Tuning a nanobody against Erysiphe ALG13

The starting design was a 119-residue nanobody set against the UDP-N-acetylglucosamine transferase subunit ALG13 from Erysiphe, with its CDR3 lying along the target's N-terminal strand. Structures and outcomes were all computed rather than measured, with each change judged from the modelled interface.

Target sequence: MNIEHLTRRECLVTTGATAPFPDLIKSALSHRSLQALADHEFTHITYQCGQSLEVFKQWKPKITYDLELNAFDFNHKGLIEEMERCKAKEGVSRTGLVICHAGAGTVLEVLRNGIPMVIIPNDSLMENHQMELADELDRQGYATKSMVRNLHSAIRKACTKETRIWNGQNASLAPIINEVVCCEEDTKVHQN

Starting nanobody: QVQLQESGGGLVQAGGSLRLSCAASGIISSNHNMAWYRQTPGKQRERIAIISSSRDTWYVDSVKGRFTISRDDAKNTMYLQMNSLIPEDTAVYYCNLRLISVDGAANFWGRGTQVTVSS

Co-folded model of the target and the binder:
Amino acid sequence: MNIEHLTRRECLVTTGATAPFPDLIKSALSHRSLQALADHEFTHITYQCGQSLEVFKQWKPKITYDLELNAFDFNHKGLIEEMERCKAKEGVSRTGLVICHAGAGTVLEVLRNGIPMVIIPNDSLMENHQMELADELDRQGYATKSMVRNLHSAIRKACTKETRIWNGQNASLAPIINEVVCCEEDTKVHQN
Amino acid sequence: QVQLQESGGGLVQAGGSLRLSCAASGIISSNHNMAWYRQTPGKQRERIAIISSSRDTWYVDSVKGRFTISRDDAKNTMYLQMNSLIPEDTAVYYCNLRLISVDGAANFWGRGTQVTVSS
Repeated sequence: MNIEHLTRRECLVTTGATAPFPDLIKSALSHRSLQALADHEFTHITYQCGQSLEVFKQWKPKITYDLELNAFDFNHKGLIEEMERCKAKEGVSRTGLVICHAGAGTVLEVLRNGIPMVIIPNDSLMENHQMELADELDRQGYATKSMVRNLHSAIRKACTKETRIWNGQNASLAPIINEVVCCEEDTKVHQN
Repeated sequence: QVQLQESGGGLVQAGGSLRLSCAASGIISSNHNMAWYRQTPGKQRERIAIISSSRDTWYVDSVKGRFTISRDDAKNTMYLQMNSLIPEDTAVYYCNLRLISVDGAANFWGRGTQVTVSS
């Protein structure tokens, strides 16, 4: 009588490939974060952990609210397949969510795919340009910026608000995106 | 097909106790979690307790220390012992089982049992 079928809805948690972000993995495994996702009818979560894969294994709770959790460290082909699973496809999947650090490459890829996102800057990096991009995306309705300790609230907010779709052209974001990409390339080349 | 039915609800004074039962019809694998939810009018269902096949448990903060979830796999029955009840616990209580697959999930719900806590 009371059978409810849930179409696949996936959340991707990514820490990027260059800097460890174990606190993001820990927060995304917390009961409050998992419950927030389960309450919004997510079914699967994939964690791209980078160097923090052992953190995932150690912190994975015994109760996961019937969410299917998967994890890996690195994907040499990037996150194309993972992001495709977060997109709406009629009869196959619902629009999901990406939880990411503030790296410009990842943020731009999520924007181009039109996926709702939560941006959690990595405080250990203290890069002003990444914070500026995250703040502006939040202000314009493309993303939800938050902190590790408030991740559960950010998930709920991102799932209830309308996400603006960025078209890549004539957007007021182009100048700040170009500035962040340029500064990230200069920083990598000149700082080590 | 899995079917779930709750029992044990009713009217109780604040400070009192009730024990809810959820009987499953059919054979349910011991490898599935079971849960209790509750719903007040005008609000969405709230997950309040989960028990795994290995008897690991979770409780929402508002019931922690007052409610105890348990299961008897031989009887295909899950229980919720509710102590120190307060008027805010008044709700319809539902039992739940979810099956996860690569294509999504299927939720099985009971019909619900009313719990009313008078002050």

Numbering runs sequentially along each chain, without an antibody scheme. Binder Asp103, Ala105, Asn107 and Trp109 paired backbone to backbone with target Arg8, Leu6, Glu4 and Asn2, respectively. In a second patch, CDR2 residues Ile50 and Trp58 rested on the target's Ile63 and Tyr65, flanked by salt bridges from binder Arg47 to target Asp39 and from binder Asp56 to target Lys62. Binder Asn33, Arg98 and Ile100 gathered around target Asp66.

1. S52A+S101G scored below the starting design. In CDR2, residue 52 only grazed target Ile63 as either serine or alanine, and in CDR3, Gly101 kept the backbone hydrogen bond to target His44. The contacts did not explain the drop. Glycine may have loosened the loop, but neither change was tested alone.

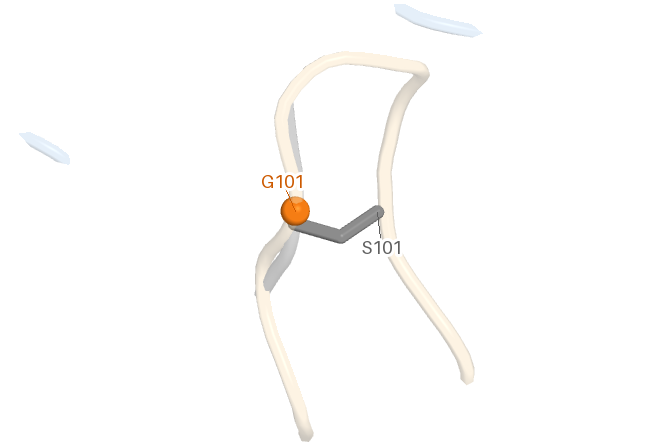
The site of S101G, with no target residue near enough to draw; close-ups show the old side chain in gray, the new in orange and target residues in blue. Dashes in these pictures mark polar contacts in a single prediction; the text counts only contacts that most of the models share.

2. A105V was predicted to be very damaging. This CDR3 alanine had both paired with the backbone of target Leu6 and packed against that residue. With valine, the model could not place the nanobody reliably, which suggests there was no room for a branched side chain.

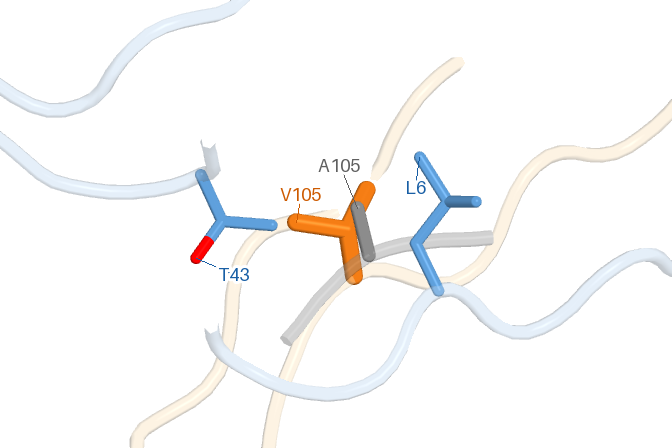
A105V with target Leu6 and Thr43.

3. I50L made a far poorer predicted binder. Ile50 had sat against target Ile63 and Tyr65, and the leucine version had no dependable docking arrangement. The two side chains match in size and are both hydrophobic, so this CDR2 site probably depended on isoleucine's particular shape.

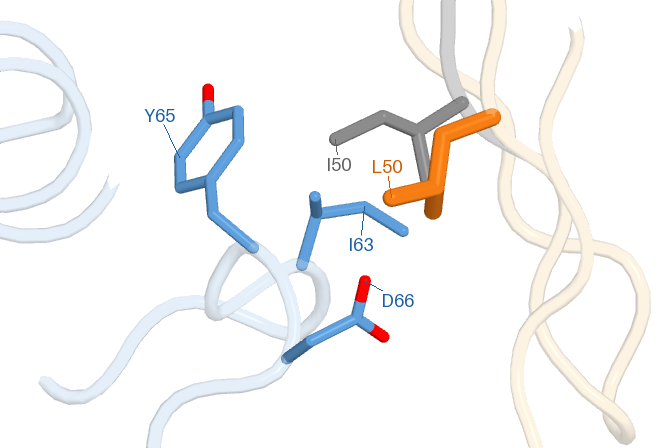
I50L beside target Ile63, Tyr65 and Asp66.

4. V102P strengthened the modelled interaction and became the current lead. Proline kept this CDR3 position's backbone hydrogen bond to target Arg8, while binder Trp58 and Ile100 lost their packing on target Gln35 and Asp66, respectively. No new contact accounted for the gain. Proline restricts backbone rotation, so it may have held the loop in a suitable shape.

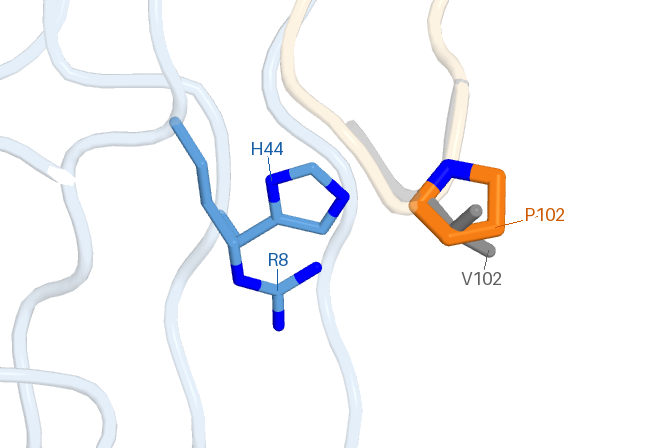
V102P with target Arg8 and His44.

5. W58E+G104Q was predicted to be harmful relative to the current lead. Trp58 had packed on target Ile63 and Tyr65 and hydrogen-bonded to the latter. Glutamate kept Ile63 and bonded to target His31, but gave up Tyr65. In CDR3, Gly104 had lain lightly against target residues 6 to 8, Thr43 and His44, whereas glutamine found no stable contact. Binder Arg98 gained packing on target Leu6, but residues 101 to 103 lost their backbone bonds to the target. Losing the aromatic ring or disturbing the loop could each have been responsible.

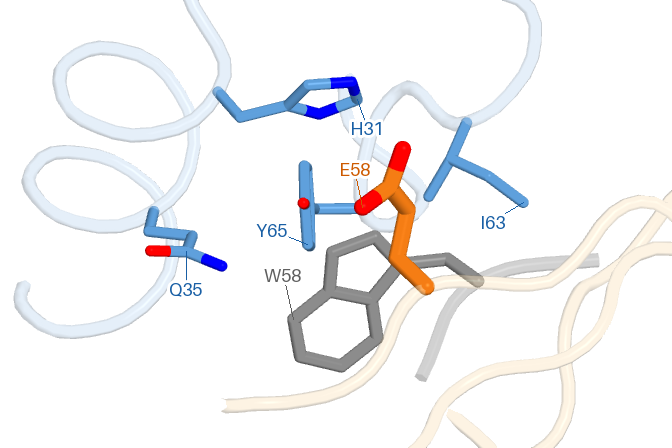
W58E among target His31, Gln35, Ile63 and Tyr65.

6. D103R was predicted to be harmless but no better, and was not kept. Both residues made the same backbone pairing with target Arg8. Since reversing the charge mattered so little, this CDR3 position apparently contributed through its main chain.

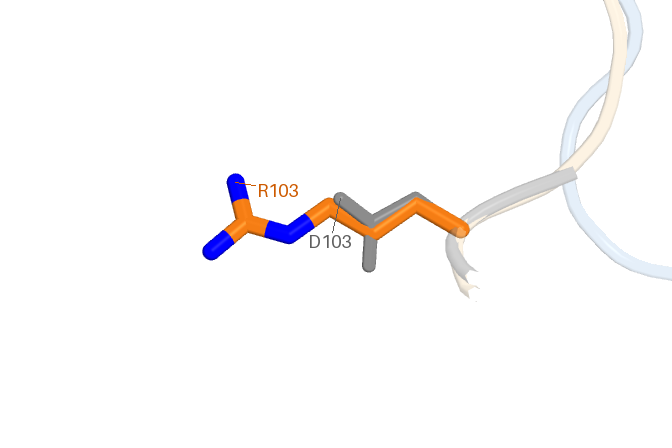
The site of D103R, with no target residue close enough to draw.

7. A106V scored above the current lead and replaced it. Alanine had only brushed target Glu4 and His5, while valine packed on His5. Binder Asn107 also gained a hydrogen bond to target Glu4, and binder Trp109 settled against target Asn2. Valine favors extended strands and offers more surface, which plausibly firmed up this stretch of CDR3.

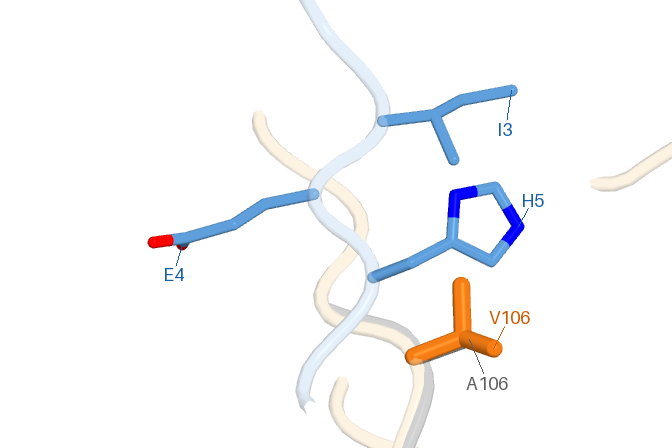
A106V alongside target Ile3, Glu4 and His5.

8. R98K gave a better predicted binder and was carried forward. Arginine, near the base of CDR3, had hydrogen-bonded to the backbone of target Phe42 and Asp66 and packed on Asp66. Lysine kept only the packing. Binder Asn33 gained packing on Asp66, and binder Ile100 lost it on target Glu68. The lost bonds make the gain hard to explain, though a slimmer positive side chain may have fitted better beside the acidic Asp66.

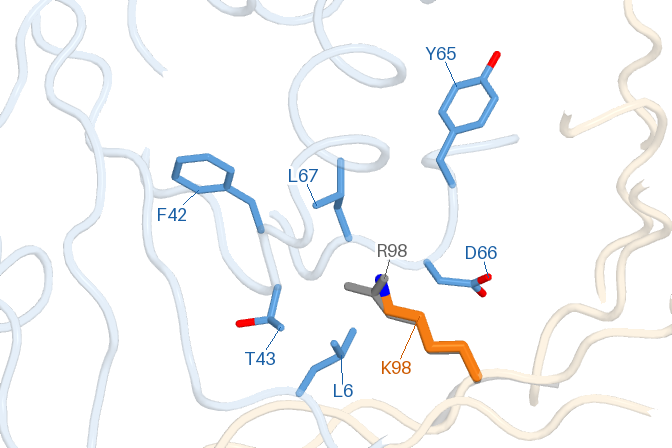
R98K with target Leu6, Phe42, Thr43, Tyr65, Asp66 and Leu67.

9. I100T+N107Q was predicted to be advantageous and became the current lead. Ile100, by then resting on target Thr43 and His44, gave way to a threonine that hydrogen-bonded to the backbone of target Asp66. The longer Gln107 retained both the backbone pairing and the additional hydrogen bond with target Glu4, and packed on it too. Binder Trp109 lost its packing on target Asn2. Both CDR3 changes suited their polar surroundings, but their contributions could not be separated.

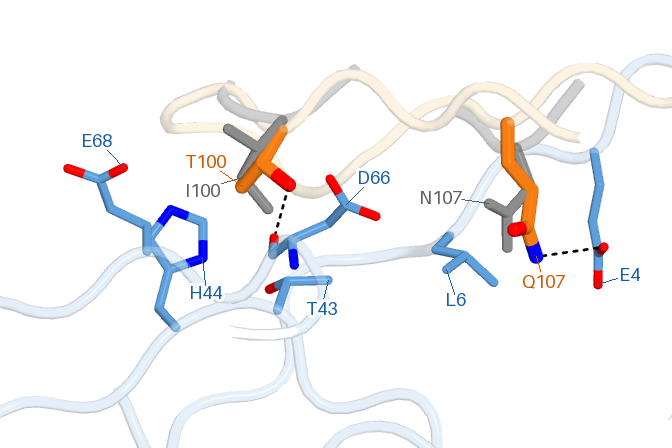
I100T and N107Q with target Glu4, Leu6, Thr43, His44, Asp66 and Glu68.

10. With I50W+V106S, the modelled interaction became much weaker. Ile50 had packed on target Ile63 and Tyr65, and Val106 on target His5, but the variant yielded no trustworthy pose. Tryptophan may have overfilled a site that had not even accepted leucine, and serine removed the bulk gained in design 7. Either could have contributed.

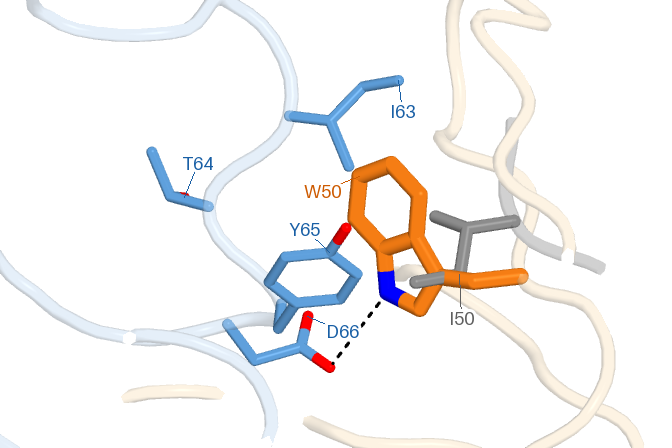
I50W next to target Ile63, Thr64, Tyr65 and Asp66.

11. D103T+G104S scored far below the current lead. Thr103 lost the backbone pairing with target Arg8, and Ser104 skimmed only target His44, out of the several residues glycine had bordered. Binder Pro102 switched its backbone bond from Arg8 to His44, and binder Ala105 gained packing on target Thr43. Position 103 had accepted arginine, and both designs that replaced Gly104 lost the Arg8 bonds, so the turn may need glycine. A role for threonine could not be excluded.

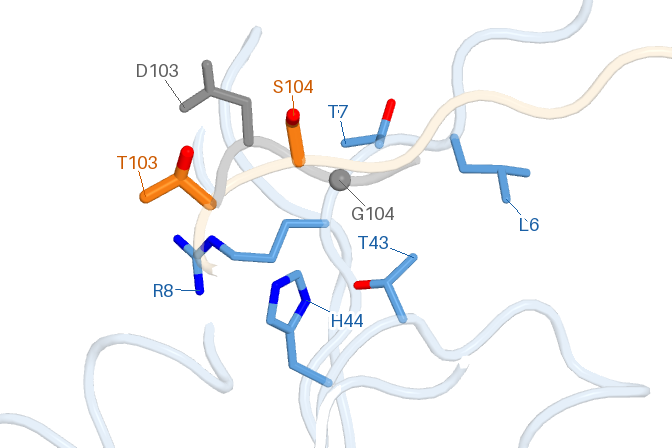
D103T and G104S with target Leu6, Thr7, Arg8, Thr43 and His44.

12. I50D+Q107L was predicted to be severely harmful. Asp50 still touched target Ile63 but lost Tyr65, leaving a charge on a hydrophobic patch. Leu107 kept the backbone pairing with target Glu4, but traded its other Glu4 contacts for packing on target Leu6. The salt bridge from binder Arg47 to target Asp39 also disappeared. With both patches disturbed, neither change could be singled out.

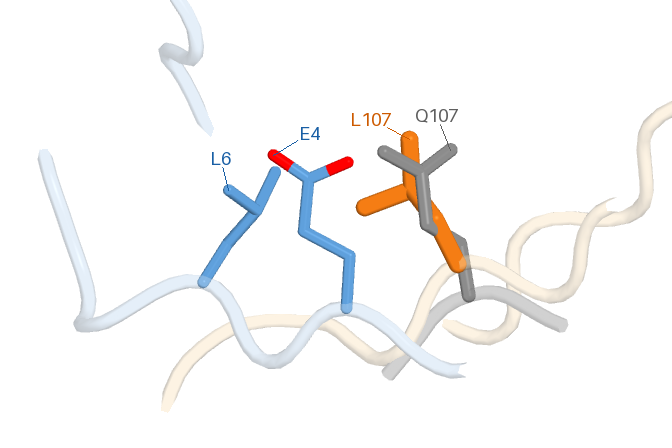
Q107L with target Glu4 and Leu6.

13. K98N weakened the modelled interaction. Asparagine still packed on target Asp66, but it was shorter and uncharged, and probably gave up a useful attraction to that aspartate. Elsewhere, binder Asp56 lost its salt bridge to target Lys62, and binder Gln107 lost one hydrogen bond to target Glu4.

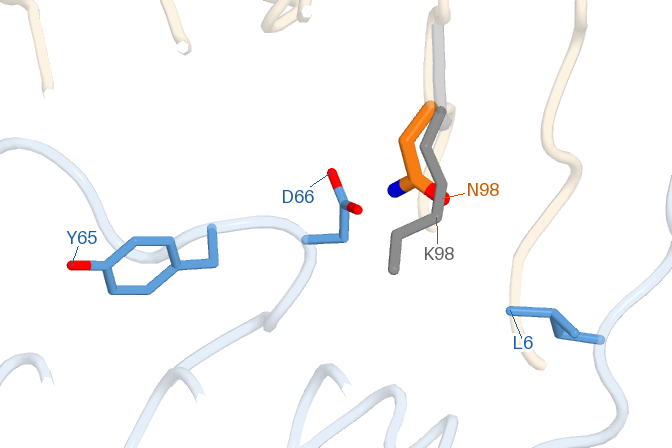
K98N near target Leu6, Tyr65 and Asp66.

14. W58Y+Q107R was a much poorer predicted binder than the current lead. Tyr58 packed on target His31 and Tyr65, but lacked tryptophan's hydrogen bond to Tyr65 and its contacts with target Ile63 and Gln35 (the latter had returned in the lead). Arg107 kept the backbone pairing, reached target Leu6 and formed salt bridges with target Glu4 and Glu41. Binder Lys98 and Trp109 also gained contacts. These additions did not rescue the design, perhaps because the tryptophan mattered more, although arginine itself may have been a poor fit.

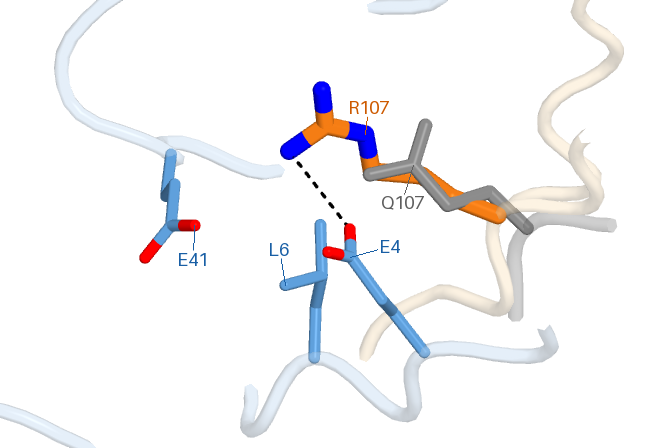
Q107R with target Glu4, Leu6 and Glu41.

15. T100Q scored below the current lead. Glutamine preserved the hydrogen bond to the backbone of target Asp66 and added packing there, so the contacts alone did not explain the loss. Compact threonine may have made that bond at less cost in flexibility.

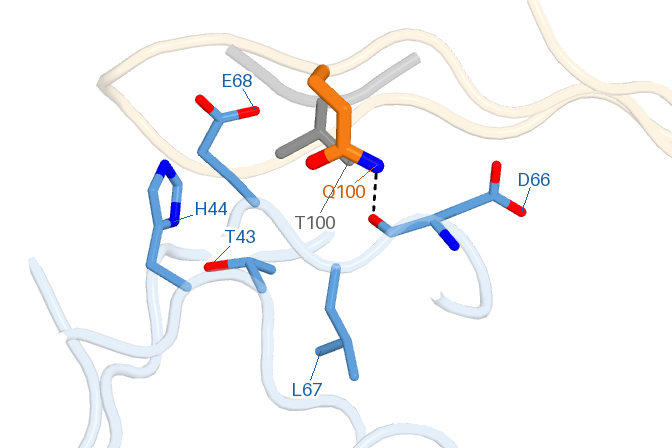
T100Q with target Thr43, His44, Asp66, Leu67 and Glu68.

16. K98E was predicted to be highly damaging. Lysine had rested against target Asp66, and with glutamate the model found no convincing placement. Repulsion between the two acids is the likely reason, consistent with both positive residues outranking the negative one here and with neutral asparagine causing a smaller drop.

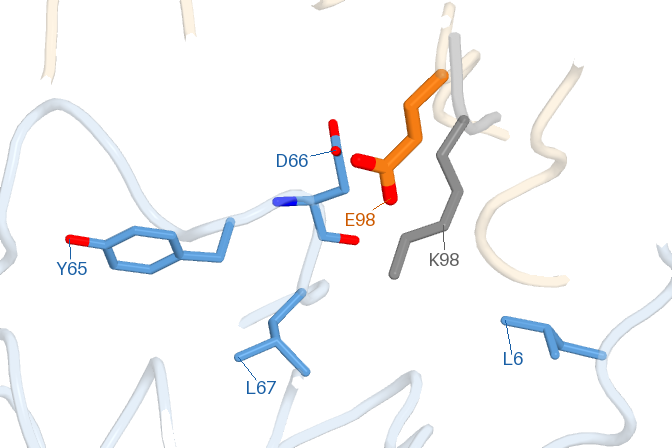
K98E laid onto the earlier design's pose, with target Leu6, Tyr65, Asp66 and Leu67.

17. F108Y was predicted to be tolerated, with essentially no difference, so the current lead stayed. Either ring packed on target Ile3 at the end of CDR3, and the added hydroxyl found no evident partner.

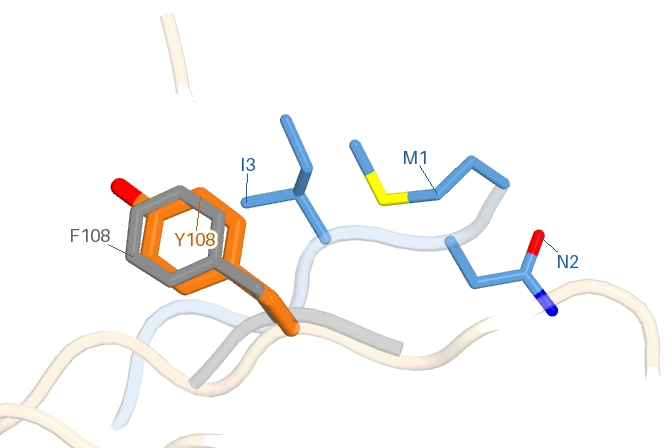
F108Y beside target Met1, Asn2 and Ile3.

The best design overall was design 9, carrying R98K+I100T+V102P+A106V+N107Q. It scored far above the start and had a confidently predicted interface.

Final nanobody: QVQLQESGGGLVQAGGSLRLSCAASGIISSNHNMAWYRQTPGKQRERIAIISSSRDTWYVDSVKGRFTISRDDAKNTMYLQMNSLIPEDTAVYYCNLKLTSPDGAVQFWGRGTQVTVSS

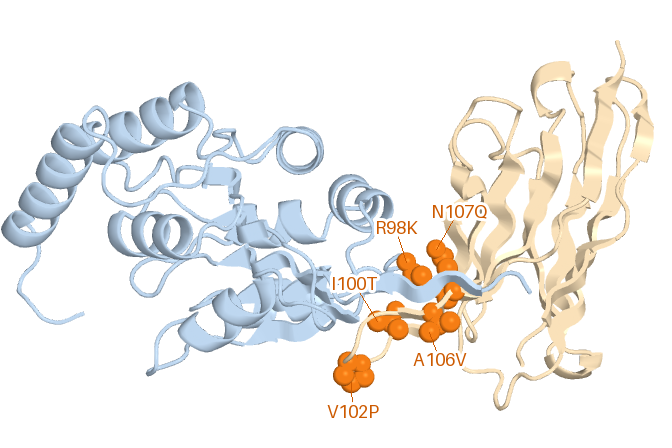
The whole final complex, with the target in pale blue, the binder in pale orange and the side chains that differ from the start as orange spheres.

For this target, the predictions favor a CDR3 that pairs with the backbone from Asn2 to Arg8. On the binder, that means proline at 102, a small alanine at 105, valine at 106 against target His5, and probably glycine at 104. Glutamine at 107 suited target Glu4, though it was only introduced in a pair. Position 103 accepted either charge, and 108 either phenylalanine or tyrosine. Around target Asp66, the predictions favor lysine at binder 98 and a compact hydrogen-bonding residue at 100. On the target's Ile63 and Tyr65, they favor isoleucine at binder 50 and, less certainly, tryptophan at 58, with the salt bridges from binder Arg47 and Asp56 retained. They argue against an acid at 98, extra bulk at 105, any of the tested replacements at 50, and assuming that added contacts mean stronger predicted binding.